# Side-chain swaps in a minibinder for a Carnobacteriaceae phosphoesterase

The target is a phosphoesterase from Carnobacteriaceae.

Target sequence: MKLVVVSDNHGNTYFMEEIYSIHQEDTDEWIHCGDSELLETHPLWQTYKTVRGNMDITSKFKPLRVERLGDLCYLLVHGHQHNIKSTYQTLGDLAEKEDAKIVFYGHTHKPKVEKAEGIIFVNPGSITQPRDRNKGTYLVLTVNDQLSNMTFTFYDQDHNIQEDLSTQISLNKE

Starting binder sequence: MSPEEREERRREYERKYERLSKIAEKLDPDLRAKLEAALEEFYREYVVEGEPSLAVRERVFSLLFRLLKEQKERERQ

This is the structural model for those sequences.
């Protein structure tokens, strides 16, 4: 299965439209980790699942989502209310309770993949406002049917692979 | 633009964007014609004439996004 993950575009819709067009043929899930600064009526939400970030003023976005794609369960949250800069503990406890293997988050504008206590925490970075590099980023995640091998491929806004950020994680069963 | 620079843009186009022609094949004929014309212009402006990538892409992909949405709306009805 293939998931495309974008975040923290802060009102710029162009790259989300371009990413959709390039990847739409074989993508199973479209994820946005908050701070879109868009209305809930925007056409992009017919494609991307989003959550409310700290810069979003609409009350219509959910603050947190627990989603299932086949046998994969994931948590989607912006992270601004979960102390994500200091610890994964709050989100990790919630993910374990929901049997989620992955937590997608945003807020920091820094792309990162980190495994902590059997849960993978994933930030695609900001597609428009990176805080640790010159170009925005997004993520393509591929997962095998057994949910035991996960490939995290980061791209910049020109669709070049960011090899220093990209990795593969193997999970023991489940 | 040097010949080497043009060849690199040609390879980049083939790697990243040539697959968009397959998307065009899945569109209704009127939408396909619009997309195919835009893709021809994309190649010419970016690869042949050396225009900046993002400026050309913004026009092409804004159109493509609208065409894809229109196609899906037709299929829903």
């Amino acid at each position: 299965m293939k998931l495309v993950v974008v975040s923290d575009n802060h009102g710029n819709t162009y790259f989300m439209e371009e990413i959709y067009s390039i990847h739409q043929e074989d993508t199973d899930e479209w994820i946005h980790c908050g701070d879109s600064e868009l209305l809930e009526t925007h056409p992009l939400w017919q494609t991307y699942k989003t959550v409310r970030g700290n810069m979003d003023i609409t009350s219509k976005f959910k603050p947190l989502r627990v989603e299932r794609l086949g046998d994969l369960c994931y948590l989607l949250v912006h992270g601004h209310q979960h102390n994500i800069k200091s610890t994964y503990q709050t989100l990790g406890d919630l993910a374990e309770k929901e049997d989620a293997k992955i937590v997608f988050y945003g807020h920091t504008h820094k792309p990162k993949v980190e495994k902590a206590e059997g849960i993978i925490f994933v930030n695609p970075g900001s597609i428009t406002q990176p805080r640790d590099r010159n170009k925005g980023t997004y993520l393509v995640l591929t997962v095998n049917d057994q949910l035991s091998n996960m490939t995290f491929t980061f791209y910049d806004q020109d669709h070049n692979i960011q090899e220093d950020l990209s990795t593969q994680i193997s999970l023991n069963k489940e | 633009m040097s010949p080497e620079e043009r060849e690199e843009r040609r390879r980049e186009y083939e790697r990243k964007y040539e697959r968009l022609s397959k998307i065009a094949e899945k569109l209704d004929p009127d939408l396909r014609a619009k997309l195919e014309a835009a893709l021809e212009e994309f190649y010419r402006e970016y690869v042949v004439e050396g225009e900046p990538s993002l400026a050309v892409r913004e026009r092409v992909f804004s159109l493509l996004f609208r065409l894809l949405k229109e196609q899906k709306e037709r299929e829903r009805q």

All structures and binding effects here are predictions from modelled interfaces, not measurements.

## Phe61 to Leu

Were the binder to take on Phe61 to Leu, the predicted result would be a large loss of binding. In the parent, the best design so far, this helix 3 ring rests against the target's Tyr14, Glu18, Ser21 and Ile22. With leucine, no reliable bound arrangement emerges, perhaps because the smaller side chain cannot span that patch. Phe61 stays.

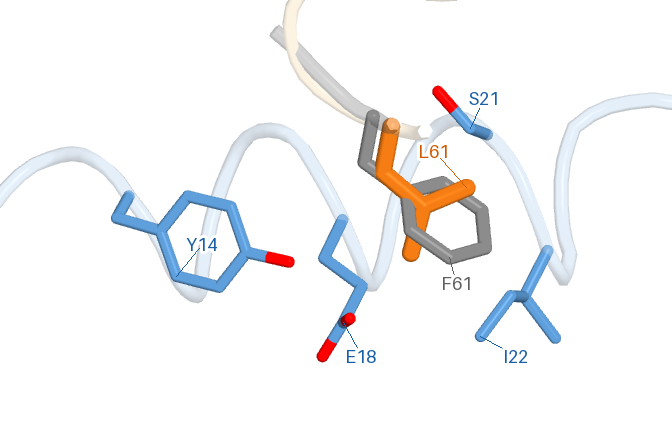
Phe61 to Leu near target Tyr14, Glu18, Ser21 and Ile22, with the old side chain gray, the new one orange and the target's residues blue. The close-ups each come from a single predicted structure, whose polar contacts are dashed; only those that persist from model to model count as bonds in the text.

## Leu20 to Phe and Leu54 to Tyr

Bearing Leu20 to Phe and Leu54 to Tyr, the binder is predicted to bind less strongly. Position 20, in helix 1, only grazes target Ser21 with either residue. In helix 3, Leu54 packs against target Tyr14 and Phe15, whereas tyrosine merely brushes Asn12 and Tyr14. The binder shifts: its Lys16 leaves the target's Asp158–Asn160 stretch and, along with its Arg19, pairs with target Glu18. Poorer packing at 54 may be the cost, but the swaps are not separated. Neither is kept.

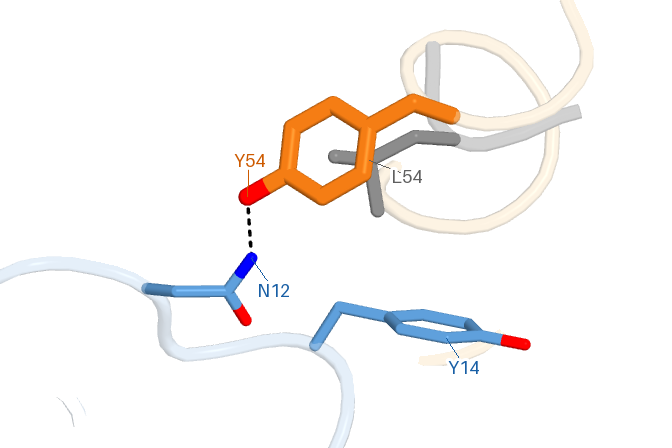
Leu54 to Tyr beside target Asn12 and Tyr14, with the old binder laid onto the new pose.

## Lys16 to Tyr

For binding to the target, Lys16 to Tyr is predicted to be detrimental. This helix 1 lysine hydrogen-bonds to the target's Asp158 backbone and to Asn160, and lies against His159. Tyrosine makes only glancing contact with Asp158 and His159, and binder hydrogen bonds to target Tyr14 and Ile22 also disappear. A flexible, positive side chain probably suits this loop better than a rigid ring. The parent stands.

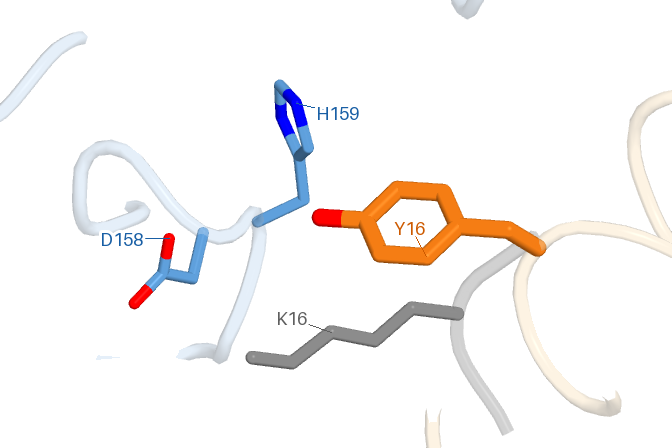
Lys16 to Tyr beside target Asp158 and His159, with the old binder laid onto the new pose.

## Ser62 to Val

With Ser62 to Val, the modelled result is a large loss of binding. The helix 3 serine lightly touches target Tyr14 and Glu17, yet the valine design cannot be placed with confidence. Such light contacts do not explain the drop; a branched side chain may crowd the spot or sit poorly in the helix. Ser62 is retained.

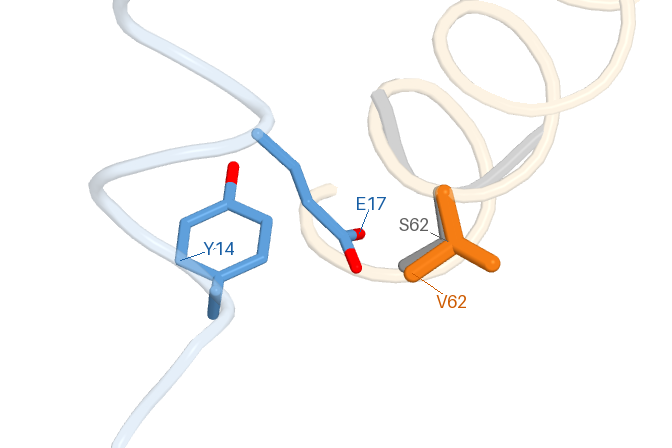
Ser62 to Val, overlaid on the parent's pose beside target Tyr14 and Glu17.

## Arg19 to Gln and Phe65 to Trp

Carrying Arg19 to Gln and Phe65 to Trp, the binder is expected to bind far less strongly. In the parent, Arg19 of helix 1 hydrogen-bonds to the target's Ile22 backbone, and Phe65 of helix 3 sits against target Glu17, Tyr20 and Leu44. The pair yields no dependable complex. Lost reach and charge at 19, added bulk at 65, or both could be responsible, and both swaps are dropped.

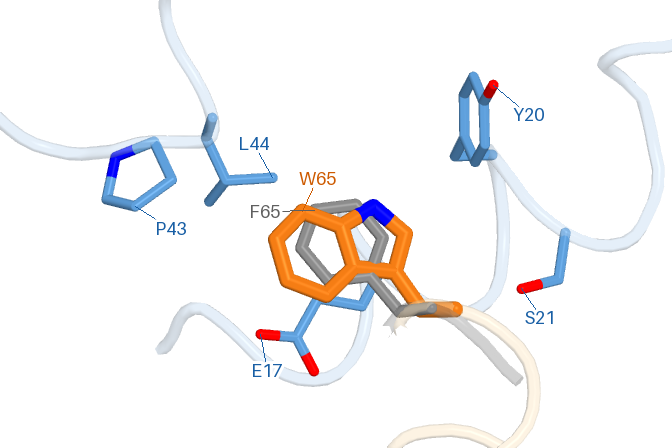
Phe65 to Trp among target Glu17, Tyr20, Ser21, Pro43 and Leu44.

## Lys69 to Tyr

Lys69 to Tyr is predicted to be detrimental to binding. The helix 3 lysine skims target Pro43 and Gln46, while tyrosine packs against Gln46 and hydrogen-bonds to it. However, the backbone at binder positions 57 and 58 loses its hydrogen bonds to target Tyr14, and binder Phe61 comes off target Ile22. The gain at the edge seems to be paid for elsewhere along the helix, so Lys69 remains.

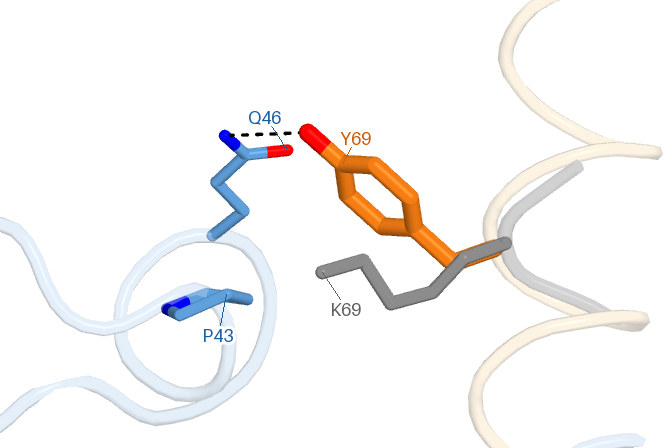
Lys69 to Tyr beside target Pro43 and Gln46.

## Glu12 to Arg

Were the binder to take on Glu12 to Arg, the predicted result would be a large improvement in binding. The helix 1 glutamate has no lasting contact, whereas arginine lies against target Asp158 and forms a salt bridge with it. The binder shifts, its Lys16 leaves the Asp158 loop, and its Lys16 and Arg19 both pair with target Glu18. Binder Ile23 also settles against target Ser21.

The same Glu18 pairings appear in the weaker Phe20 and Tyr54 design, so the likelier source of the gain is the charge reversal facing Asp158. This design becomes the parent.

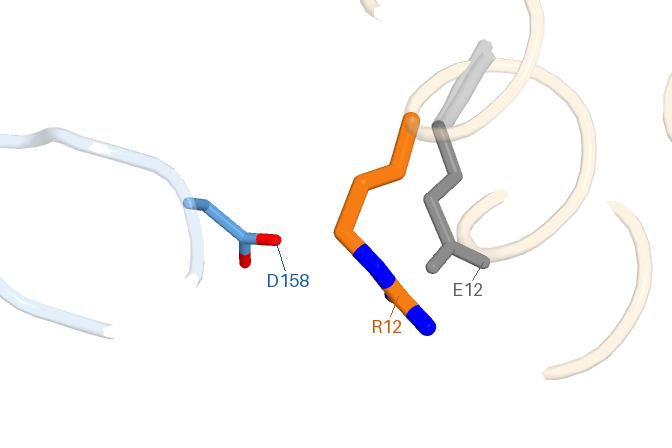
Glu12 to Arg beside target Asp158, with the old binder laid onto the new pose.

## Ser21 to Lys

Bearing Ser21 to Lys in helix 1, the binder is predicted to bind more strongly. Neither residue makes steady contact with the target, and the only addition is binder Leu54 packing against target Tyr14. The contacts leave the gain largely unexplained, though lysine may favor the helix or add distant attraction to an acidic surface. Lys21 joins Arg12 in the parent.

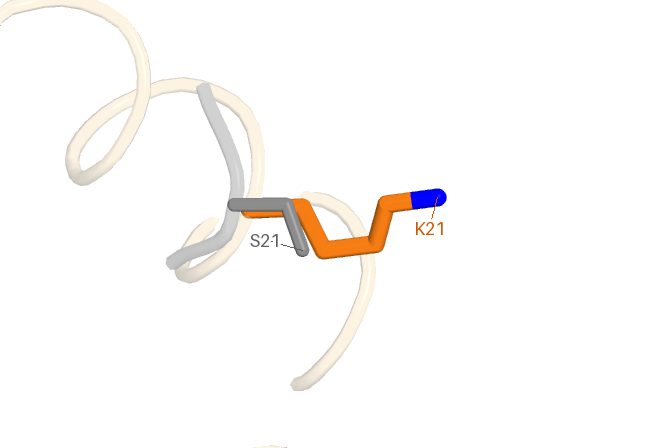
Binder Ser21 to Lys, with no target residue close enough to draw.

## Arg19 to Asn

For binding, Arg19 to Asn is expected to be detrimental. In this parent the arginine forms a salt bridge with target Glu18, leans on Ile22 and hydrogen-bonds to the Asp158 backbone. Asparagine keeps none of these, presumably because it is short and uncharged. Arg19 stays.

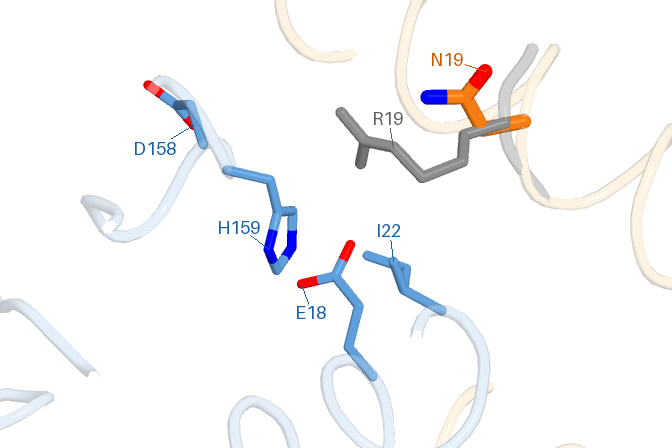
Arg19 to Asn near target Glu18, Ile22, Asp158 and His159.

## Ile23 to Val

With Ile23 to Val, the computed result is a large loss of binding. The helix 1 isoleucine packs against target Ser21, while valine only brushes Ser21 and Gln24. The binder moves, its Lys16 and Arg19 lose their salt bridges to target Glu18, and its Arg57 leaves target Tyr14. Isoleucine's extra carbon may help hold the helices in register with the target. The parent is unchanged.

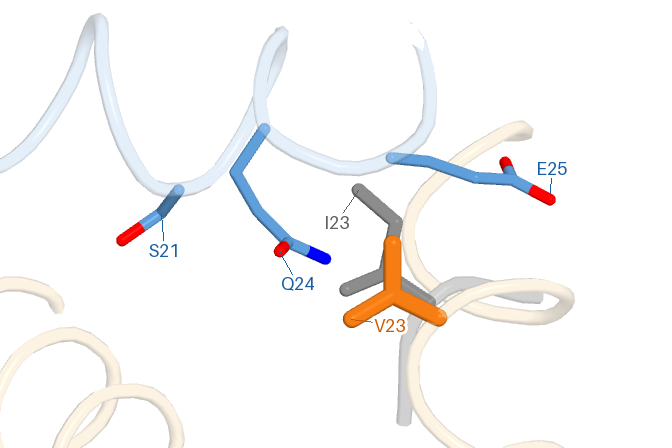
Ile23 to Val near target Ser21, Gln24 and Glu25, with the old binder laid onto the new pose.

## Phe65 to Pro

Carrying Phe65 to Pro, the binder is predicted to bind far less strongly. The phenylalanine now fills a site lined by target Glu17, Tyr20, Pro43, Leu44 and Thr47. Proline removes the aromatic ring and, lacking a backbone NH, probably distorts helix 3. No convincing pose is found, and the swap is discarded.

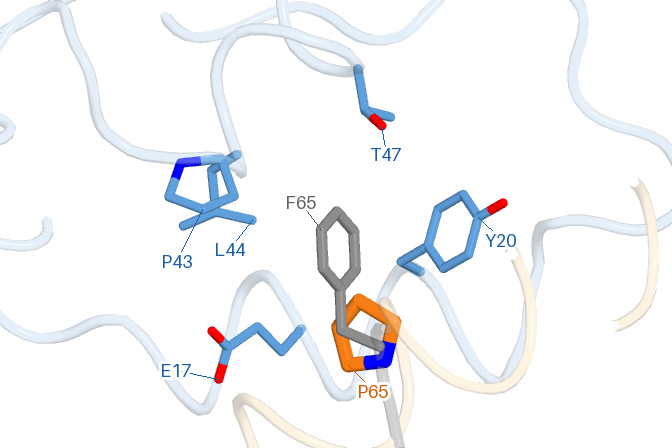
Phe65 to Pro, overlaid on the parent's pose among target Glu17, Tyr20, Pro43, Leu44 and Thr47.

## Arg57 to Met and Phe65 to Tyr

Together, Arg57 to Met and Phe65 to Tyr are predicted to be beneficial. At 57, in helix 3, methionine packs against target Tyr14 just as arginine does. Tyr65 keeps the phenylalanine's contacts and adds hydrogen bonds to the target's Pro43 backbone and to Thr47, although binder Ile23 loses its packing on target Ser21. The hydroxyl is a plausible source of the gain, but neither swap is tested alone against this parent. Both are carried forward.

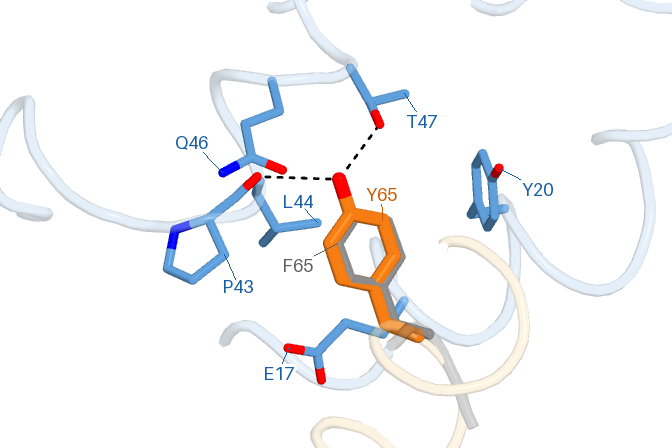
Phe65 to Tyr among target Glu17, Tyr20, Pro43, Leu44, Gln46 and Thr47.

## Arg19 to Gln and Leu68 to Tyr

Were the binder to take on Arg19 to Gln and Leu68 to Tyr, the predicted result would be a large loss of binding. Arg19 engages target Glu18 and Ile22, and Leu68 of helix 3 fits against target Tyr20 and Ser21. The new design has no trustworthy placement. Glutamine cannot form the salt bridge and tyrosine may be too bulky, but their shares are unknown. Neither is adopted.

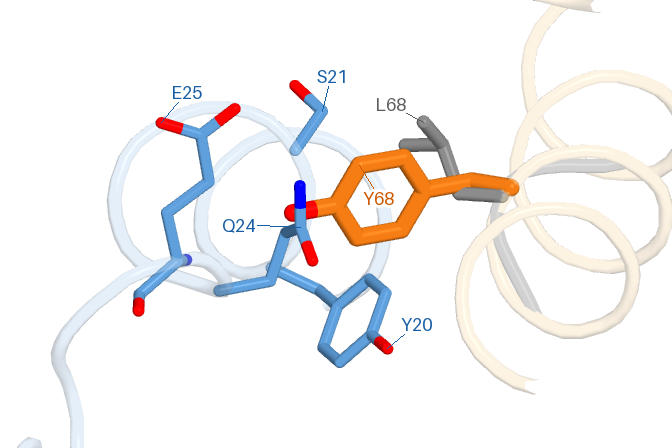
Leu68 to Tyr, overlaid on the parent's pose near target Tyr20, Ser21, Gln24 and Glu25.

## Tyr65 to Val

Bearing Tyr65 to Val, the binder is expected to bind less strongly. Valine still meets target Glu17 and Tyr20, but gives up the packing on Pro43, Leu44 and Thr47 and the hydroxyl's hydrogen bonds. Binder Leu68 also slips off target Tyr20. The site appears to reward a side chain long enough to reach its far wall, and Tyr65 is kept.

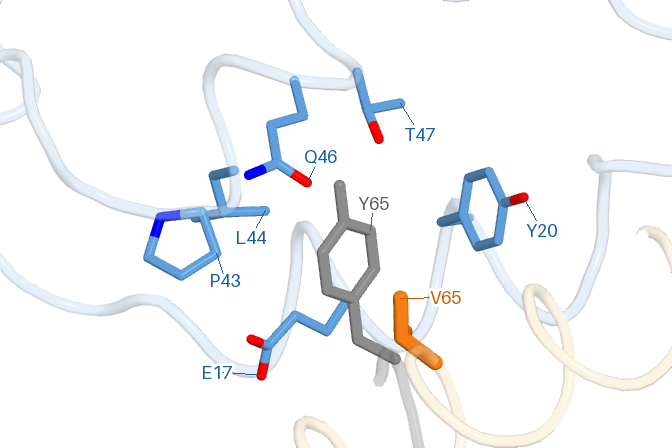
Tyr65 to Val among target Glu17, Tyr20, Pro43, Leu44, Gln46 and Thr47.

## Lys16 to Arg

For binding to the target, Lys16 to Arg is predicted to be roughly neutral. Arginine preserves the salt bridge to target Glu18 and packs against it, while adding a bridge to Asp158 and a hydrogen bond to the Gln157 backbone. The additions bring no clear benefit, perhaps because binder Arg12 already serves Asp158. The parent keeps lysine.

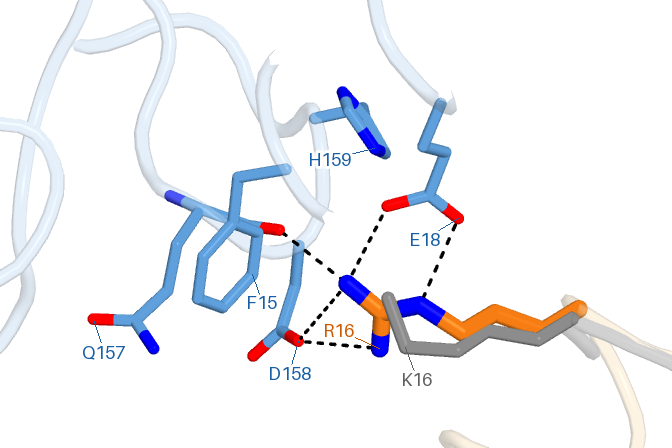
Lys16 to Arg near target Phe15, Glu18, Gln157, Asp158 and His159.

## Lys16 to His and Phe61 to Val

With Lys16 to His and Phe61 to Val, the modelled result is a large loss of binding. Histidine, shorter and mostly uncharged, gives up the salt bridge and only grazes target Glu18 and Asp158. Valine retains contact with target Tyr14 and Glu18 and adds Glu17, but offers less surface than the ring. Binder Leu54 also leaves target Tyr14, and the Ser62 backbone loses its hydrogen bond to target Glu17. Either swap could contribute, and both are set aside.

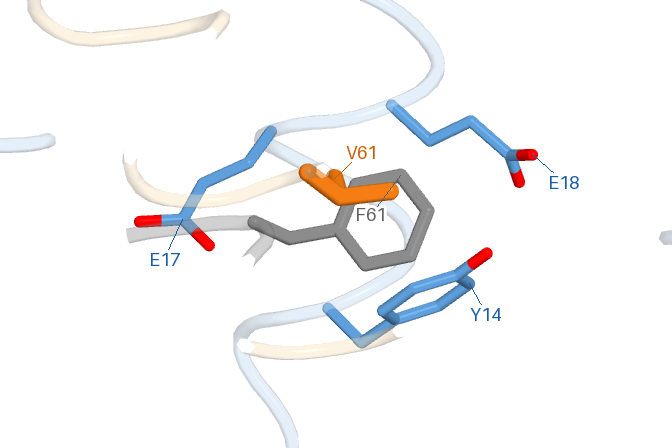
Phe61 to Val beside target Tyr14, Glu17 and Glu18.

## Met57 to Ile

Carrying Met57 to Ile, the binder is predicted to bind with about the same strength. Both residues pack against target Tyr14, suggesting that this spot accepts nonpolar side chains of different shapes. Binder Ile23 regains target Ser21, and binder Arg12 is no longer close to the like-charged target Lys135, without evident benefit. Met57 remains.

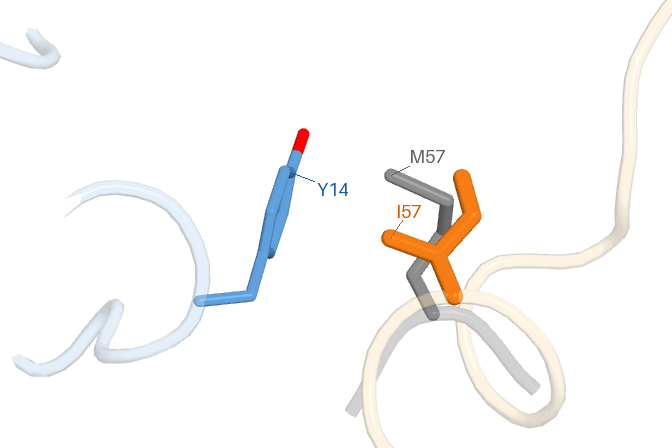
Met57 to Ile beside target Tyr14.

## Arg19 to Tyr

Arg19 to Tyr is predicted to be strongly detrimental. Tyrosine packs against target Ile22 and His159 but cannot replace the salt bridge to Glu18. Across the interface, binder Leu54 loses target Tyr14, and binder Tyr65 loses both its packing and its hydrogen bond with target Pro43. As with asparagine, the missing charge is a likely cause. The parent stands.

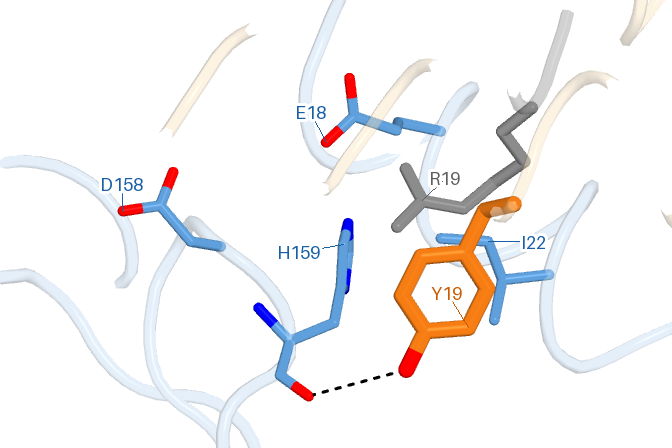
Arg19 to Tyr near target Glu18, Ile22, Asp158 and His159.

## The resulting design and what the target favors

The best design carries Glu12 to Arg, Ser21 to Lys, Arg57 to Met and Phe65 to Tyr. It is predicted to bind far more strongly than the starting binder, with a confidently modelled interface.

Final binder sequence: MSPEEREERRRRYERKYERLKKIAEKLDPDLRAKLEAALEEFYREYVVEGEPSLAVMERVFSLLYRLLKEQKERERQ

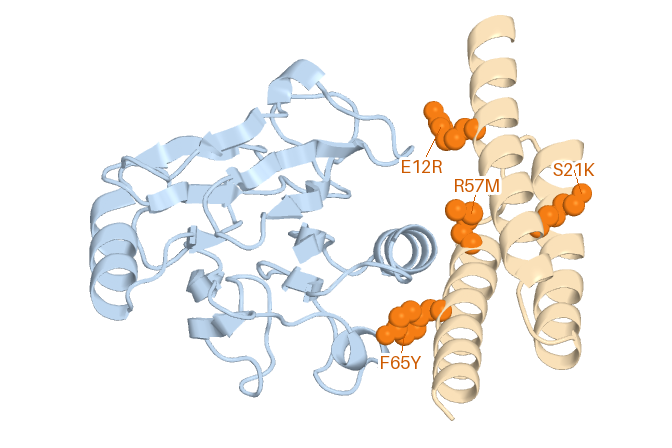
The final complex, with the target pale blue, the binder pale orange and the side chains that differ from the start as orange spheres.

On the binder's helix 1, the predictions favor long, positive side chains facing the target's acidic residues. Arg12 pairs with target Asp158 despite the nearby Lys135, while Lys16 and Arg19 pair with target Glu18. Position 16 accepts lysine or arginine, but every replacement tried at 19, alone or in a pair, fares worse. Isoleucine is preferred to valine at 23, and lysine at 21 helps without touching the target.

On helix 3, they favor close packing along the target helix that runs through Tyr14 and Ile22. Binder Leu54, Phe61 and a methionine or isoleucine at 57 cover target Tyr14, while Leu64 and Leu68 meet target Ser21. Position 65 suits an aromatic ring reaching from target Glu17 and Tyr20 to Leu44, with tyrosine adding hydrogen bonds to Pro43 and Thr47. At the edge, binder Lys69 hydrogen-bonds to target Thr47, and binder Lys72 to the target's Gln24 backbone.

The predictions argue against shrinking binder positions 23, 61 or 65, placing proline at 65 or valine at 62, and trading the positive residues at 16, 19 or 69 for tyrosine. They favor a new contact only when the rest of the interface holds up around it.